User: How can a nanobody grip a site where greasy side chains lie among charged ones? The target is an archaeal heavy metal transporter, possibly just one domain of it.

Target: MSVLELSYICIKSFILLIRMVKIEIKTKGMHCTSCEILVKDSLMEAGVDKVEASYKSGIISVDFDENKISKEDIIKIIKLEGYEIE

Starting nanobody: QVQLQESGGGLVQAGGSLRLSCAASGNIIIINEMGWYRQAPGKEREFVASIKRHGITNYADSVKGRFTISRDNAKNTVYLQMNSLKPEDTAVYYCAVEALERYGPPDLSTYWGQGTQVTVSS

Co-folded model of the target and the binder:
Amino acid sequence: MSVLELSYICIKSFILLIRMVKIEIKTKGMHCTSCEILVKDSLMEAGVDKVEASYKSGIISVDFDENKISKEDIIKIIKLEGYEIE
Amino acid sequence: QVQLQESGGGLVQAGGSLRLSCAASGNIIIINEMGWYRQAPGKEREFVASIKRHGITNYADSVKGRFTISRDNAKNTVYLQMNSLKPEDTAVYYCAVEALERYGPPDLSTYWGQGTQVTVSS
């Protein structure tokens, strides 16, 4: 087994243990940069890995581990911040 | 389920200080608000102080300027620093936590601690 094959096997095994998901959620009611900061902070506090939010597009992009938090739980947080999900 | 562990109560002389702590653990997504209520014998439970996850605080008039509430979001812990204690502050102090539970109901739920006794002697 070559060094390259061993590296691929290790990487594949590590990737299979990680259940990372990226979703994009379109919302209404986000009108300012302060709104972006608050929703990002709340999602990061809840344990997501990465958040990008734009009040101009209304899109919240979230990277998360499905073993730590579900899409449904992320939606609960967005609604808690006062936004509607489209 | 969500569990609350309170600590820091006890006996103190008037004018003294105590710091209460309440750590929330279990199946929590996010804690929206943490706070303290108190109940003296023969009286109704009354609000003392609260802090929202974004830092907004609220205090009962009877404790303003003497008590300070704070929270550590990384530890899911709320603190109540009680200074200039008076005998009328004697009560059982209850931690209250408003949170979203993981895989639980879609709405906020309120959880209560067992209470910790604070006794202020003259």
């Amino acid at each position: 087994m070559s060094v390259l094959e061993l590296s691929y096997i290790c990487i594949k095994s590590f990737i299979l243990l990680i259940r990372m998901v990226k979703i994009e959620i379109k919302t209404k009611g986000m009108h300012c940069t302060s709104c972006e900061i608050l929703v990002k902070d709340s999602l990061m506090e809840a344990g997501v890995d990465k958040v990008e939010a734009s009040y101009k597009s209304g899109i919240i992009s979230v990277d998360f581990d499905e073993n730590k938090i579900s899409k449904e739980d992320i939606i609960k947080i967005i609604k808690l911040e006062g936004y509607e999900i489209e | 389920q969500v569990q609350l562990q309170e600590s820091g109560g006890g006996l103190v002389q008037a004018g003294g200080s105590l710091r209460l702590s309440c750590a929330a653990s279990g199946n929590i997504i996010i804690i929206n608000e943490m706070g303290w209520y108190r109940q003296a014998p023969g009286k109704e439970r009354e609000f003392v102080a609260s802090i929202k996850r974004h830092g907004i605080t609220n205090y009962a008039d009877s404790v303003k300027g003497r008590f300070t509430i704070s929270r550590d979001n990384a530890k899911n812990t709320v603190y109540l620093q009680m200074n200039s204690l008076k005998p009328e502050d004697t009560a059982v102090y209850y931690c209250a936590v408003e949170a979203l539970e993981r895989y639980g109901p879609p709405d906020l739920s309120t959880y209560w601690g067992q209470g910790t006794q604070v006794t202020v002697s003259s």

Model: It has to cover nonpolar atoms without stranding polar ones. Every structure and outcome here is computed from models of the complex, not measured. Numbering runs sequentially along each chain, without an antibody scheme.

At the start, the binder's CDR1 lays Ile29 against target Asp73 and Ile77, and Ile30 against Ser42 and Glu45. In CDR2, Arg53 pairs with target Glu81 and His54 rests on Leu38. CDR3 reaches target Lys68, Lys76 and Leu80.

User: What does p.Arg102Gln do in the first round?

Model: It is predicted to be tolerated, and the start remains the running best. Glutamine keeps arginine's hydrogen bond to the backbone of target Lys68, so that bond apparently needs no positive charge.

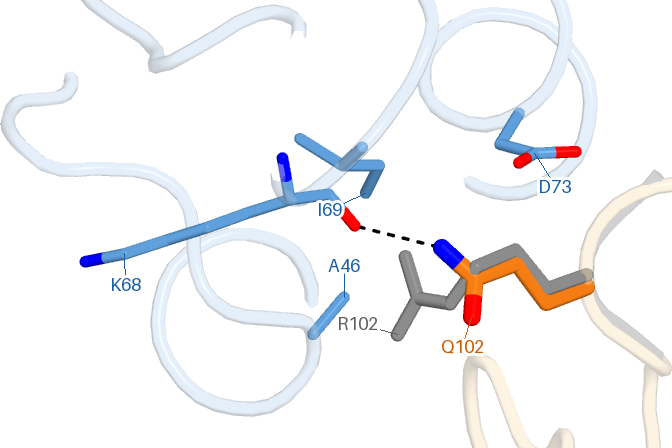
Binder p.Arg102Gln near target Ala46, Lys68, Ile69 and Asp73, with the old side chain gray, the new one orange and target residues blue. In every panel, a dashed line is a polar contact in that particular model; the description keeps to bonds found in a majority of the models.

User: And p.Ile30Val?

Model: It scores level with the running best and is not kept. The shorter valine leaves target Ser42 and Glu45 and only grazes Leu80, suggesting that the old packing contributes little.

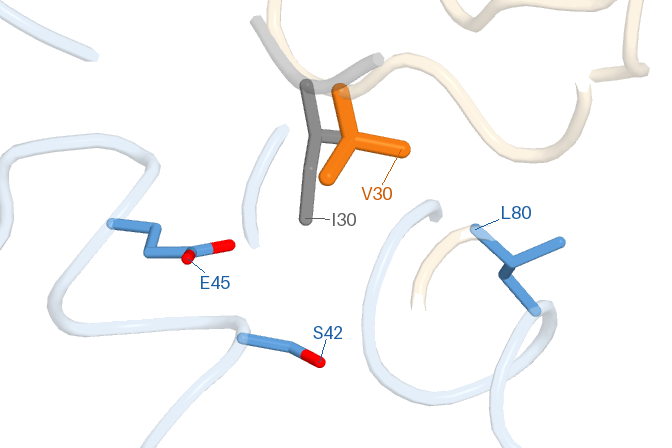
Binder p.Ile30Val with target Ser42, Glu45 and Leu80.

User: What about p.Pro105Asp in CDR3?

Model: The prediction is about even, so proline stays. Either residue merely brushes target Lys76. Binder Leu100 loses its contact with Leu80, and Gly104 its backbone bond to Lys76, at no evident cost.

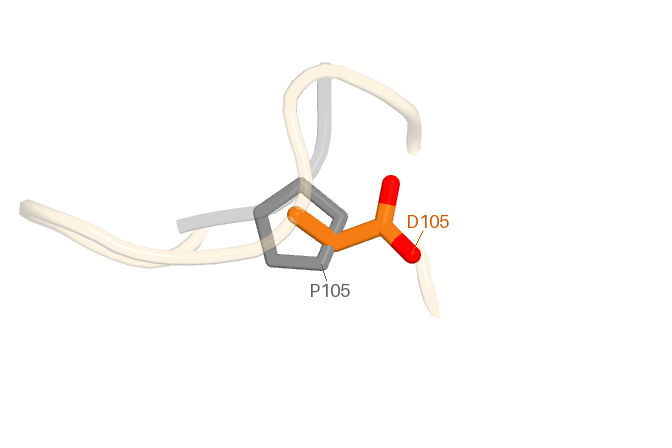
Binder p.Pro105Asp, with no target residue close enough to draw.

User: How does p.Asn32Met fare?

Model: It underperforms in silico and is dropped. Asparagine lightly touches target Leu80, and methionine might seem a natural partner for leucine, but the model finds no reliable pose to explain the loss.

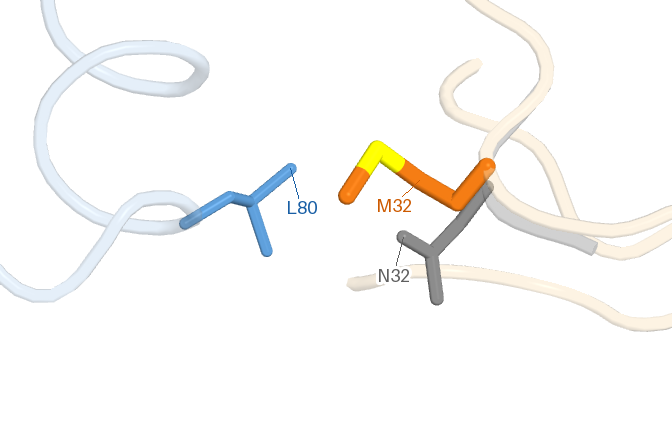
Binder p.Asn32Met beside target Leu80.

User: And p.Met34Ser?

Model: It is predicted to be advantageous and becomes the running best. Neither side chain holds a lasting contact with the target, so contacts do not explain the gain. Position 34 usually points into a nanobody's core, and a smaller residue may let CDR1 settle differently.

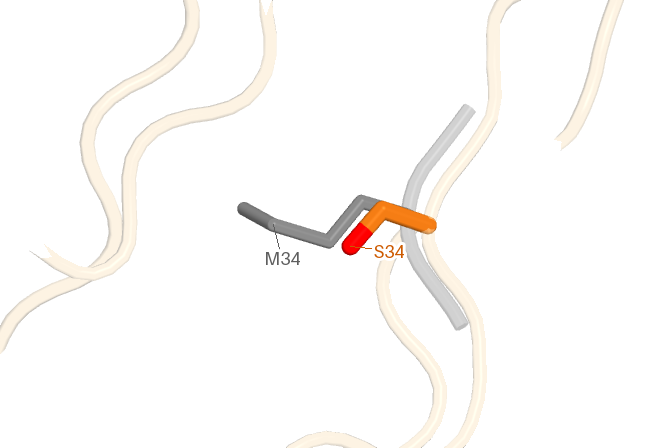
Binder p.Met34Ser, with no target residue within drawing range.

User: What does p.Asn32Lys do on that background?

Model: It scores below the running best and is set aside. Lysine rests against target Leu80, as asparagine does in this background. However, binder Arg53 loses Leu80 and His54 loses a hydrogen bond to Glu81, so the cost may lie in disturbing CDR2.

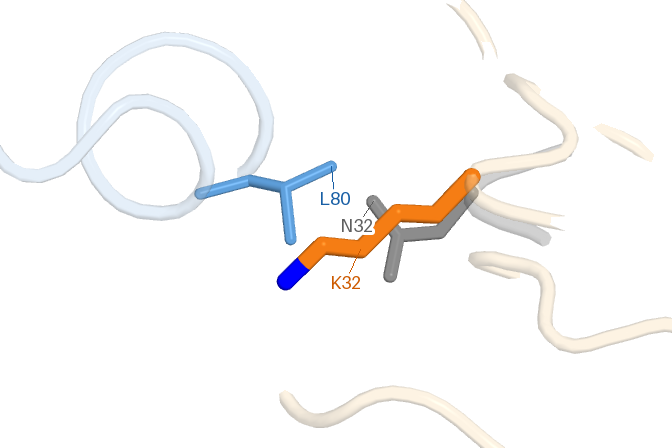
Binder p.Asn32Lys next to target Leu80.

User: What about p.His54Phe/p.Leu100Glu/p.Pro106Gln?

Model: This is a far poorer predicted binder, with no trustworthy pose, and it is discarded. Phenylalanine cannot make histidine's hydrogen bond to target Glu81. Glutamate puts a charge where leucine nestles against Lys76, Ile77 and Leu80, while Pro106 only skims Lys76. The first two look costly, but no edit is isolated.

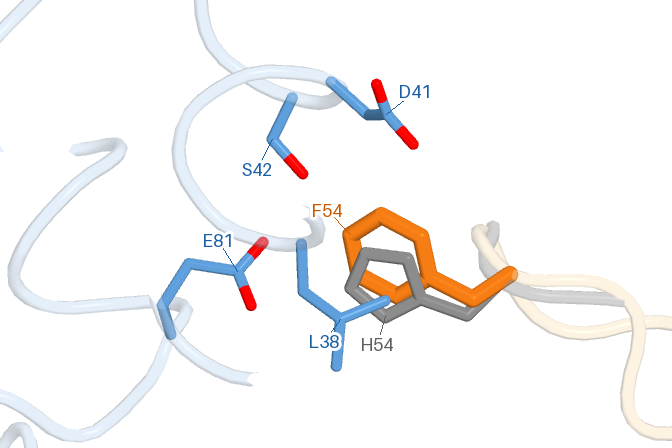
Binder p.His54Phe, laid onto the earlier design's pose, with target Leu38, Asp41, Ser42 and Glu81.

User: And p.Ile29Leu/p.Asn32Lys/p.His54Arg?

Model: The trio outperforms the running best in silico, and all three edits carry forward. Leu29 keeps target Asp73 and Ile77 and adds Ile69. Lys32 stays on Leu80, while Arg54 shows no stable contact in place of histidine's with Leu38 and Glu81.

Nearby, binder Ile30 moves from Ser42 onto Ile77 and Leu80, Arg53 leaves Leu80 and gains a salt bridge with Glu45, and Leu100 loses Ile77. Better nonpolar packing by CDR1 may help, though no single edit can take the credit. Lys32 alone scores lower, so its surroundings evidently matter.

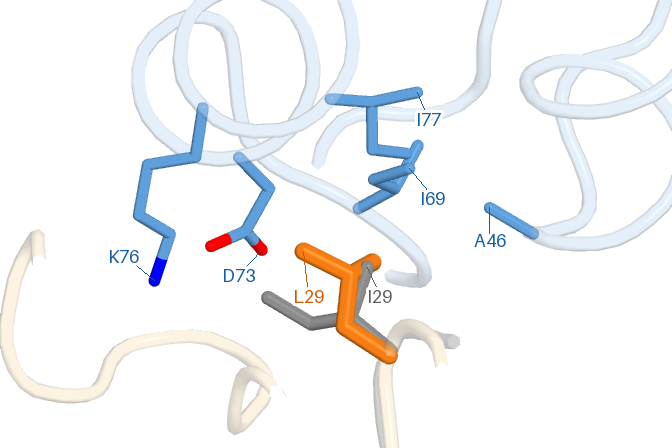
Binder p.Ile29Leu among target Ala46, Ile69, Asp73, Lys76 and Ile77.

User: What happens with p.Leu29Ser?

Model: It is predicted to be severely damaging, so leucine stays. No dependable pose emerges. Small, polar serine presumably cannot fill the space that leucine occupies against target Ile69, Asp73 and Ile77.

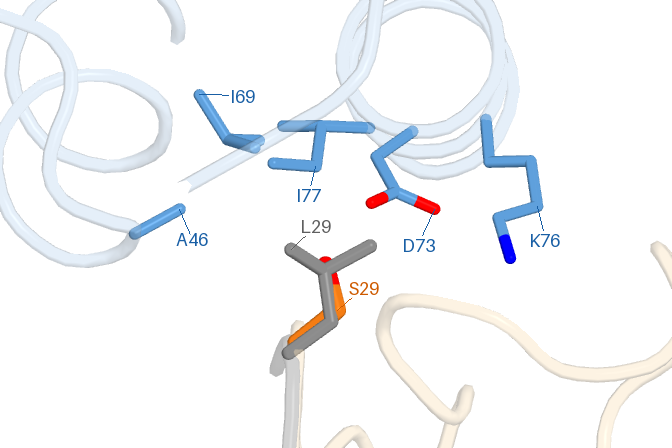
Binder p.Leu29Ser, overlaid on the earlier design's pose, with target Ala46, Ile69, Asp73, Lys76 and Ile77.

User: How about p.Lys32Tyr/p.Arg102Ile/p.Pro106Asp?

Model: It scores far below the running best and is not adopted. Tyr32 keeps target Leu80 and Asp106 settles against Lys76, but Ile102 loses arginine's hydrogen bonds to the backbone of Ala46 and Lys68. Binder Leu29 gains Ala46, Ile30 slips from Ile77 and Leu80 back to Ser42, and Tyr103 loses its bond to Asn67. Unlike glutamine, isoleucine has no side-chain hydrogen-bond donor, which may matter, although the blame cannot be divided.

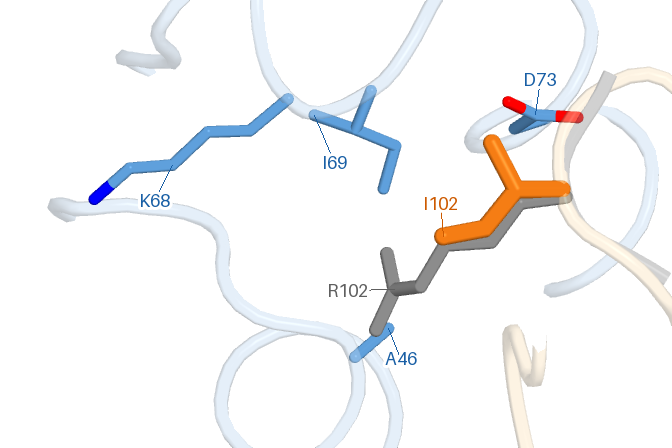
Binder p.Arg102Ile with target Ala46, Lys68, Ile69 and Asp73.

User: And p.Leu100Phe/p.Tyr103Met/p.Pro105Phe?

Model: That gives a poorer predicted binder, and the running best stands. Phe100 keeps target Lys76 but loses Leu80. Met103 lies along Asn67, Lys68 and Ile69, without tyrosine's hydrogen bonds to that loop's backbone. Positions 103 and 105 keep their own backbone bonds, but binder Glu101 loses its bond to Lys76 and Leu108 leaves Leu80. Uncovering Leu80 is one plausible cause.

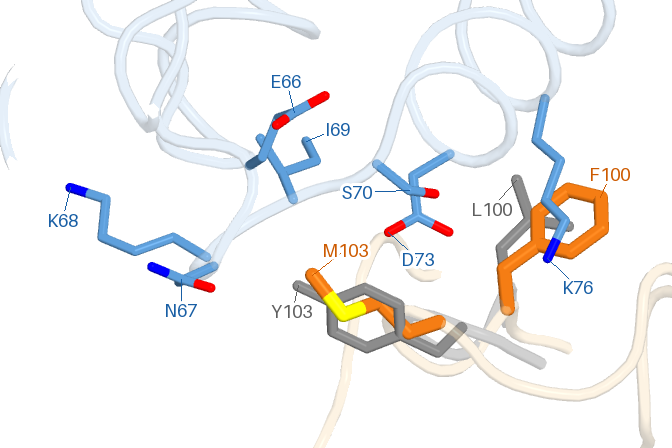
Binder p.Tyr103Met and p.Leu100Phe with target Glu66 through Ser70, Asp73 and Lys76.

User: What of p.Lys32Val/p.Pro105Ile/p.Leu108Ala?

Model: It underperforms in silico and is left behind. Val32 still meets target Leu80, and Ile105 retains the backbone bond to Lys76. Ala108 no longer reaches Leu80, which may explain the decline, though that edit is not tested alone.

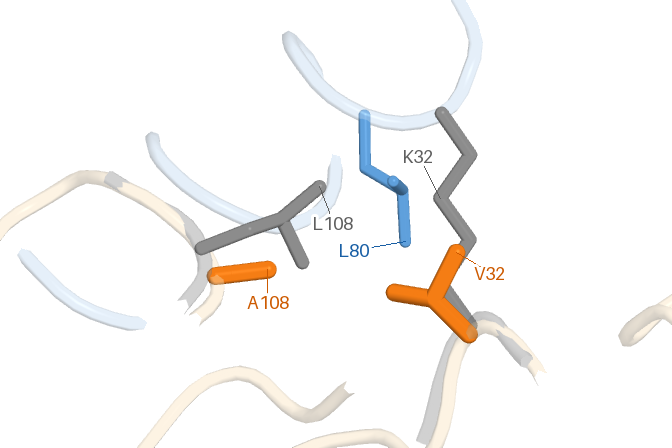
Binder p.Lys32Val and p.Leu108Ala around target Leu80.

User: And p.Leu100Phe/p.Glu101Lys/p.Arg102Glu?

Model: The set is predicted to be highly damaging and is rejected. With no credible pose, the cause is uncertain. It enlarges the residue lying on target Lys76 and Leu80 and reverses two charges. Lys101 might repel Lys76, and Glu102 cannot donate arginine's hydrogen bonds to the backbone of Ala46 and Lys68.

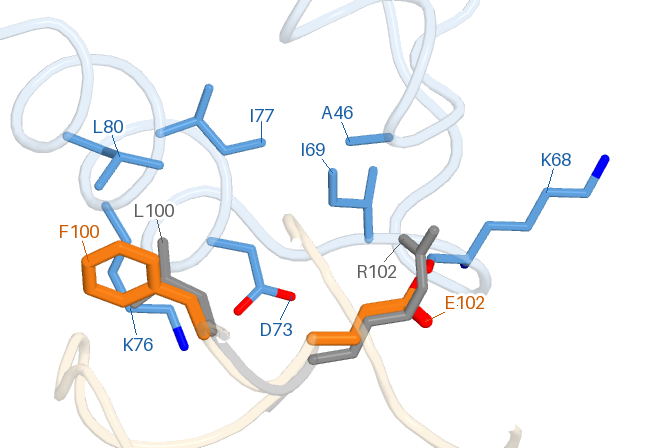
Binder p.Leu100Phe and p.Arg102Glu, placed on the earlier design's pose, with target Ala46, Lys68, Ile69, Asp73, Lys76, Ile77 and Leu80.

User: What does p.Tyr103Phe do?

Model: It scores above the running best and takes its place. Removing the hydroxyl sacrifices hydrogen bonds to the backbone of target Glu66, Asn67 and Ile69. The ring still covers Ile69 and Ser70 and adds Lys68, and the backbone bond to Asp73 survives. Those hydroxyl bonds perhaps fail to repay the cost of shedding water.

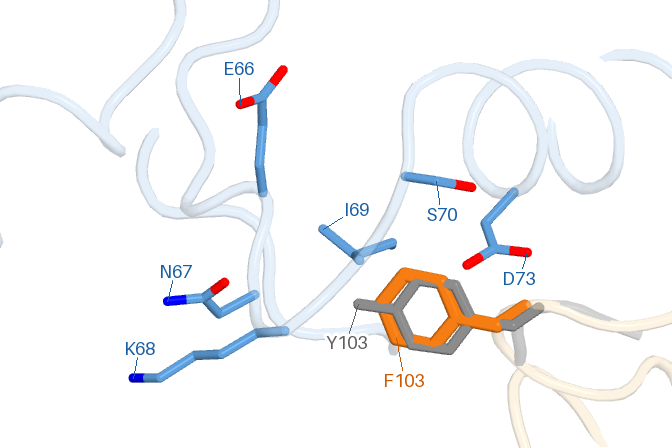
Binder p.Tyr103Phe against target Glu66 through Ser70 and Asp73.

User: And p.Phe103Asp?

Model: It is a poorer predicted binder, so phenylalanine remains. The backbone bond to target Asp73 persists, but the packing on Lys68, Ile69 and Ser70 disappears, and the new carboxylate sits near that of Asp73. Lost packing and repulsion probably both contribute.

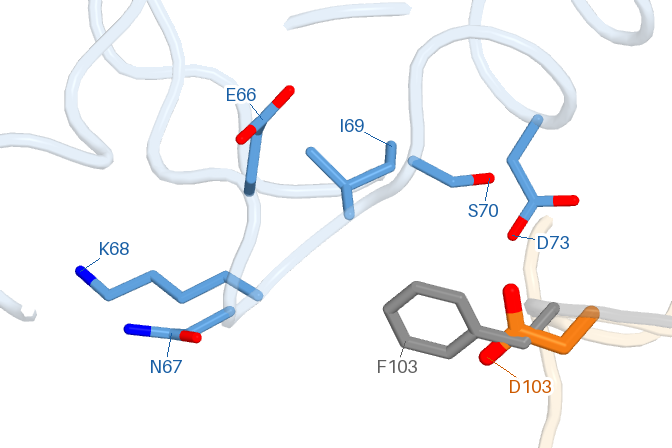
Binder p.Phe103Asp near target Glu66 through Ser70 and Asp73.

User: What about p.Leu29Phe?

Model: It underperforms badly in silico and is not kept. No convincing pose is found. Since isoleucine and leucine fit while serine also fares badly, the space by target Ile69, Asp73 and Ile77 seems to need a nonpolar side chain less bulky than a ring.

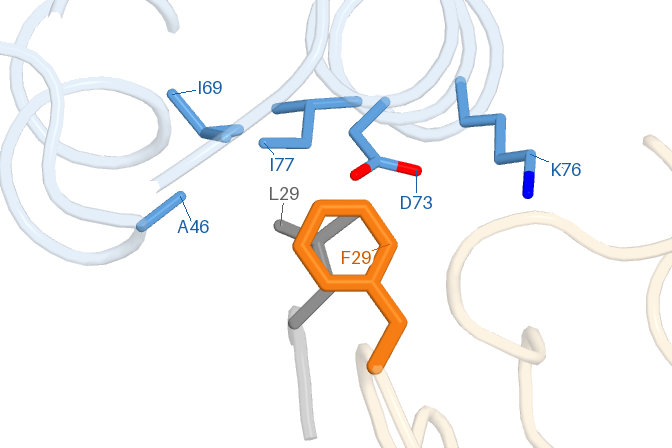
Binder p.Leu29Phe, superposed on the earlier design's pose, with target Ala46, Ile69, Asp73, Lys76 and Ile77.

User: Which design is best overall?

Model: The one carrying p.Ile29Leu/p.Asn32Lys/p.Met34Ser/p.His54Arg/p.Tyr103Phe. It is a far better predicted binder than the start, with a confidently modelled interface.

Final nanobody: QVQLQESGGGLVQAGGSLRLSCAASGNILIIKESGWYRQAPGKEREFVASIKRRGITNYADSVKGRFTISRDNAKNTVYLQMNSLKPEDTAVYYCAVEALERFGPPDLSTYWGQGTQVTVSS

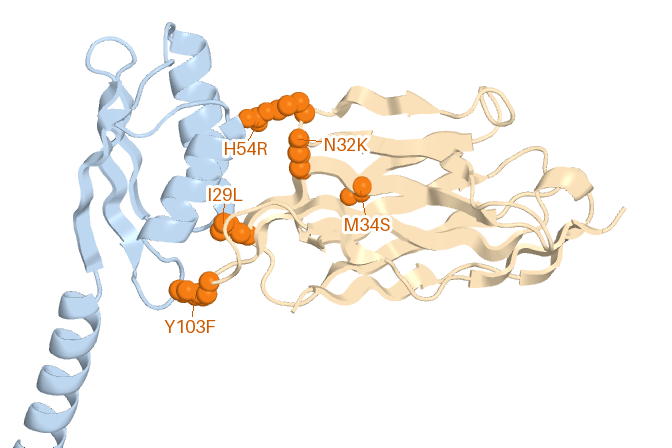
The whole final complex, with the target pale blue, the binder pale orange and side chains that differ from the start as orange spheres.

User: So what does this target want from a binder?

Model: The predictions favor a medium-sized aliphatic residue at binder position 29, against target Ile69 and Ile77, and phenylalanine at 103, over the Lys68 to Ser70 loop. Binder Ile30, Lys32, Leu100 and Leu108 surround target Leu80, while serine is preferred to methionine at 34, away from the interface.

Polar contacts complete the grip. In the final model, binder Arg53 pairs with target Glu45 and Arg54 with Glu81, and both hydrogen-bond to Ser42. Position 102 appears to suit a donor for the target's backbone, and the CDR3 main chain bonds to Asp73 and Lys76.

The predictions argue against a tiny polar or aromatic residue at 29, an acid at 103, and methionine or lysine introduced alone at 32. More tentatively, because the evidence comes from combined edits, they favor keeping both leucines on target Leu80 and avoiding charge reversals at binder positions 101 and 102.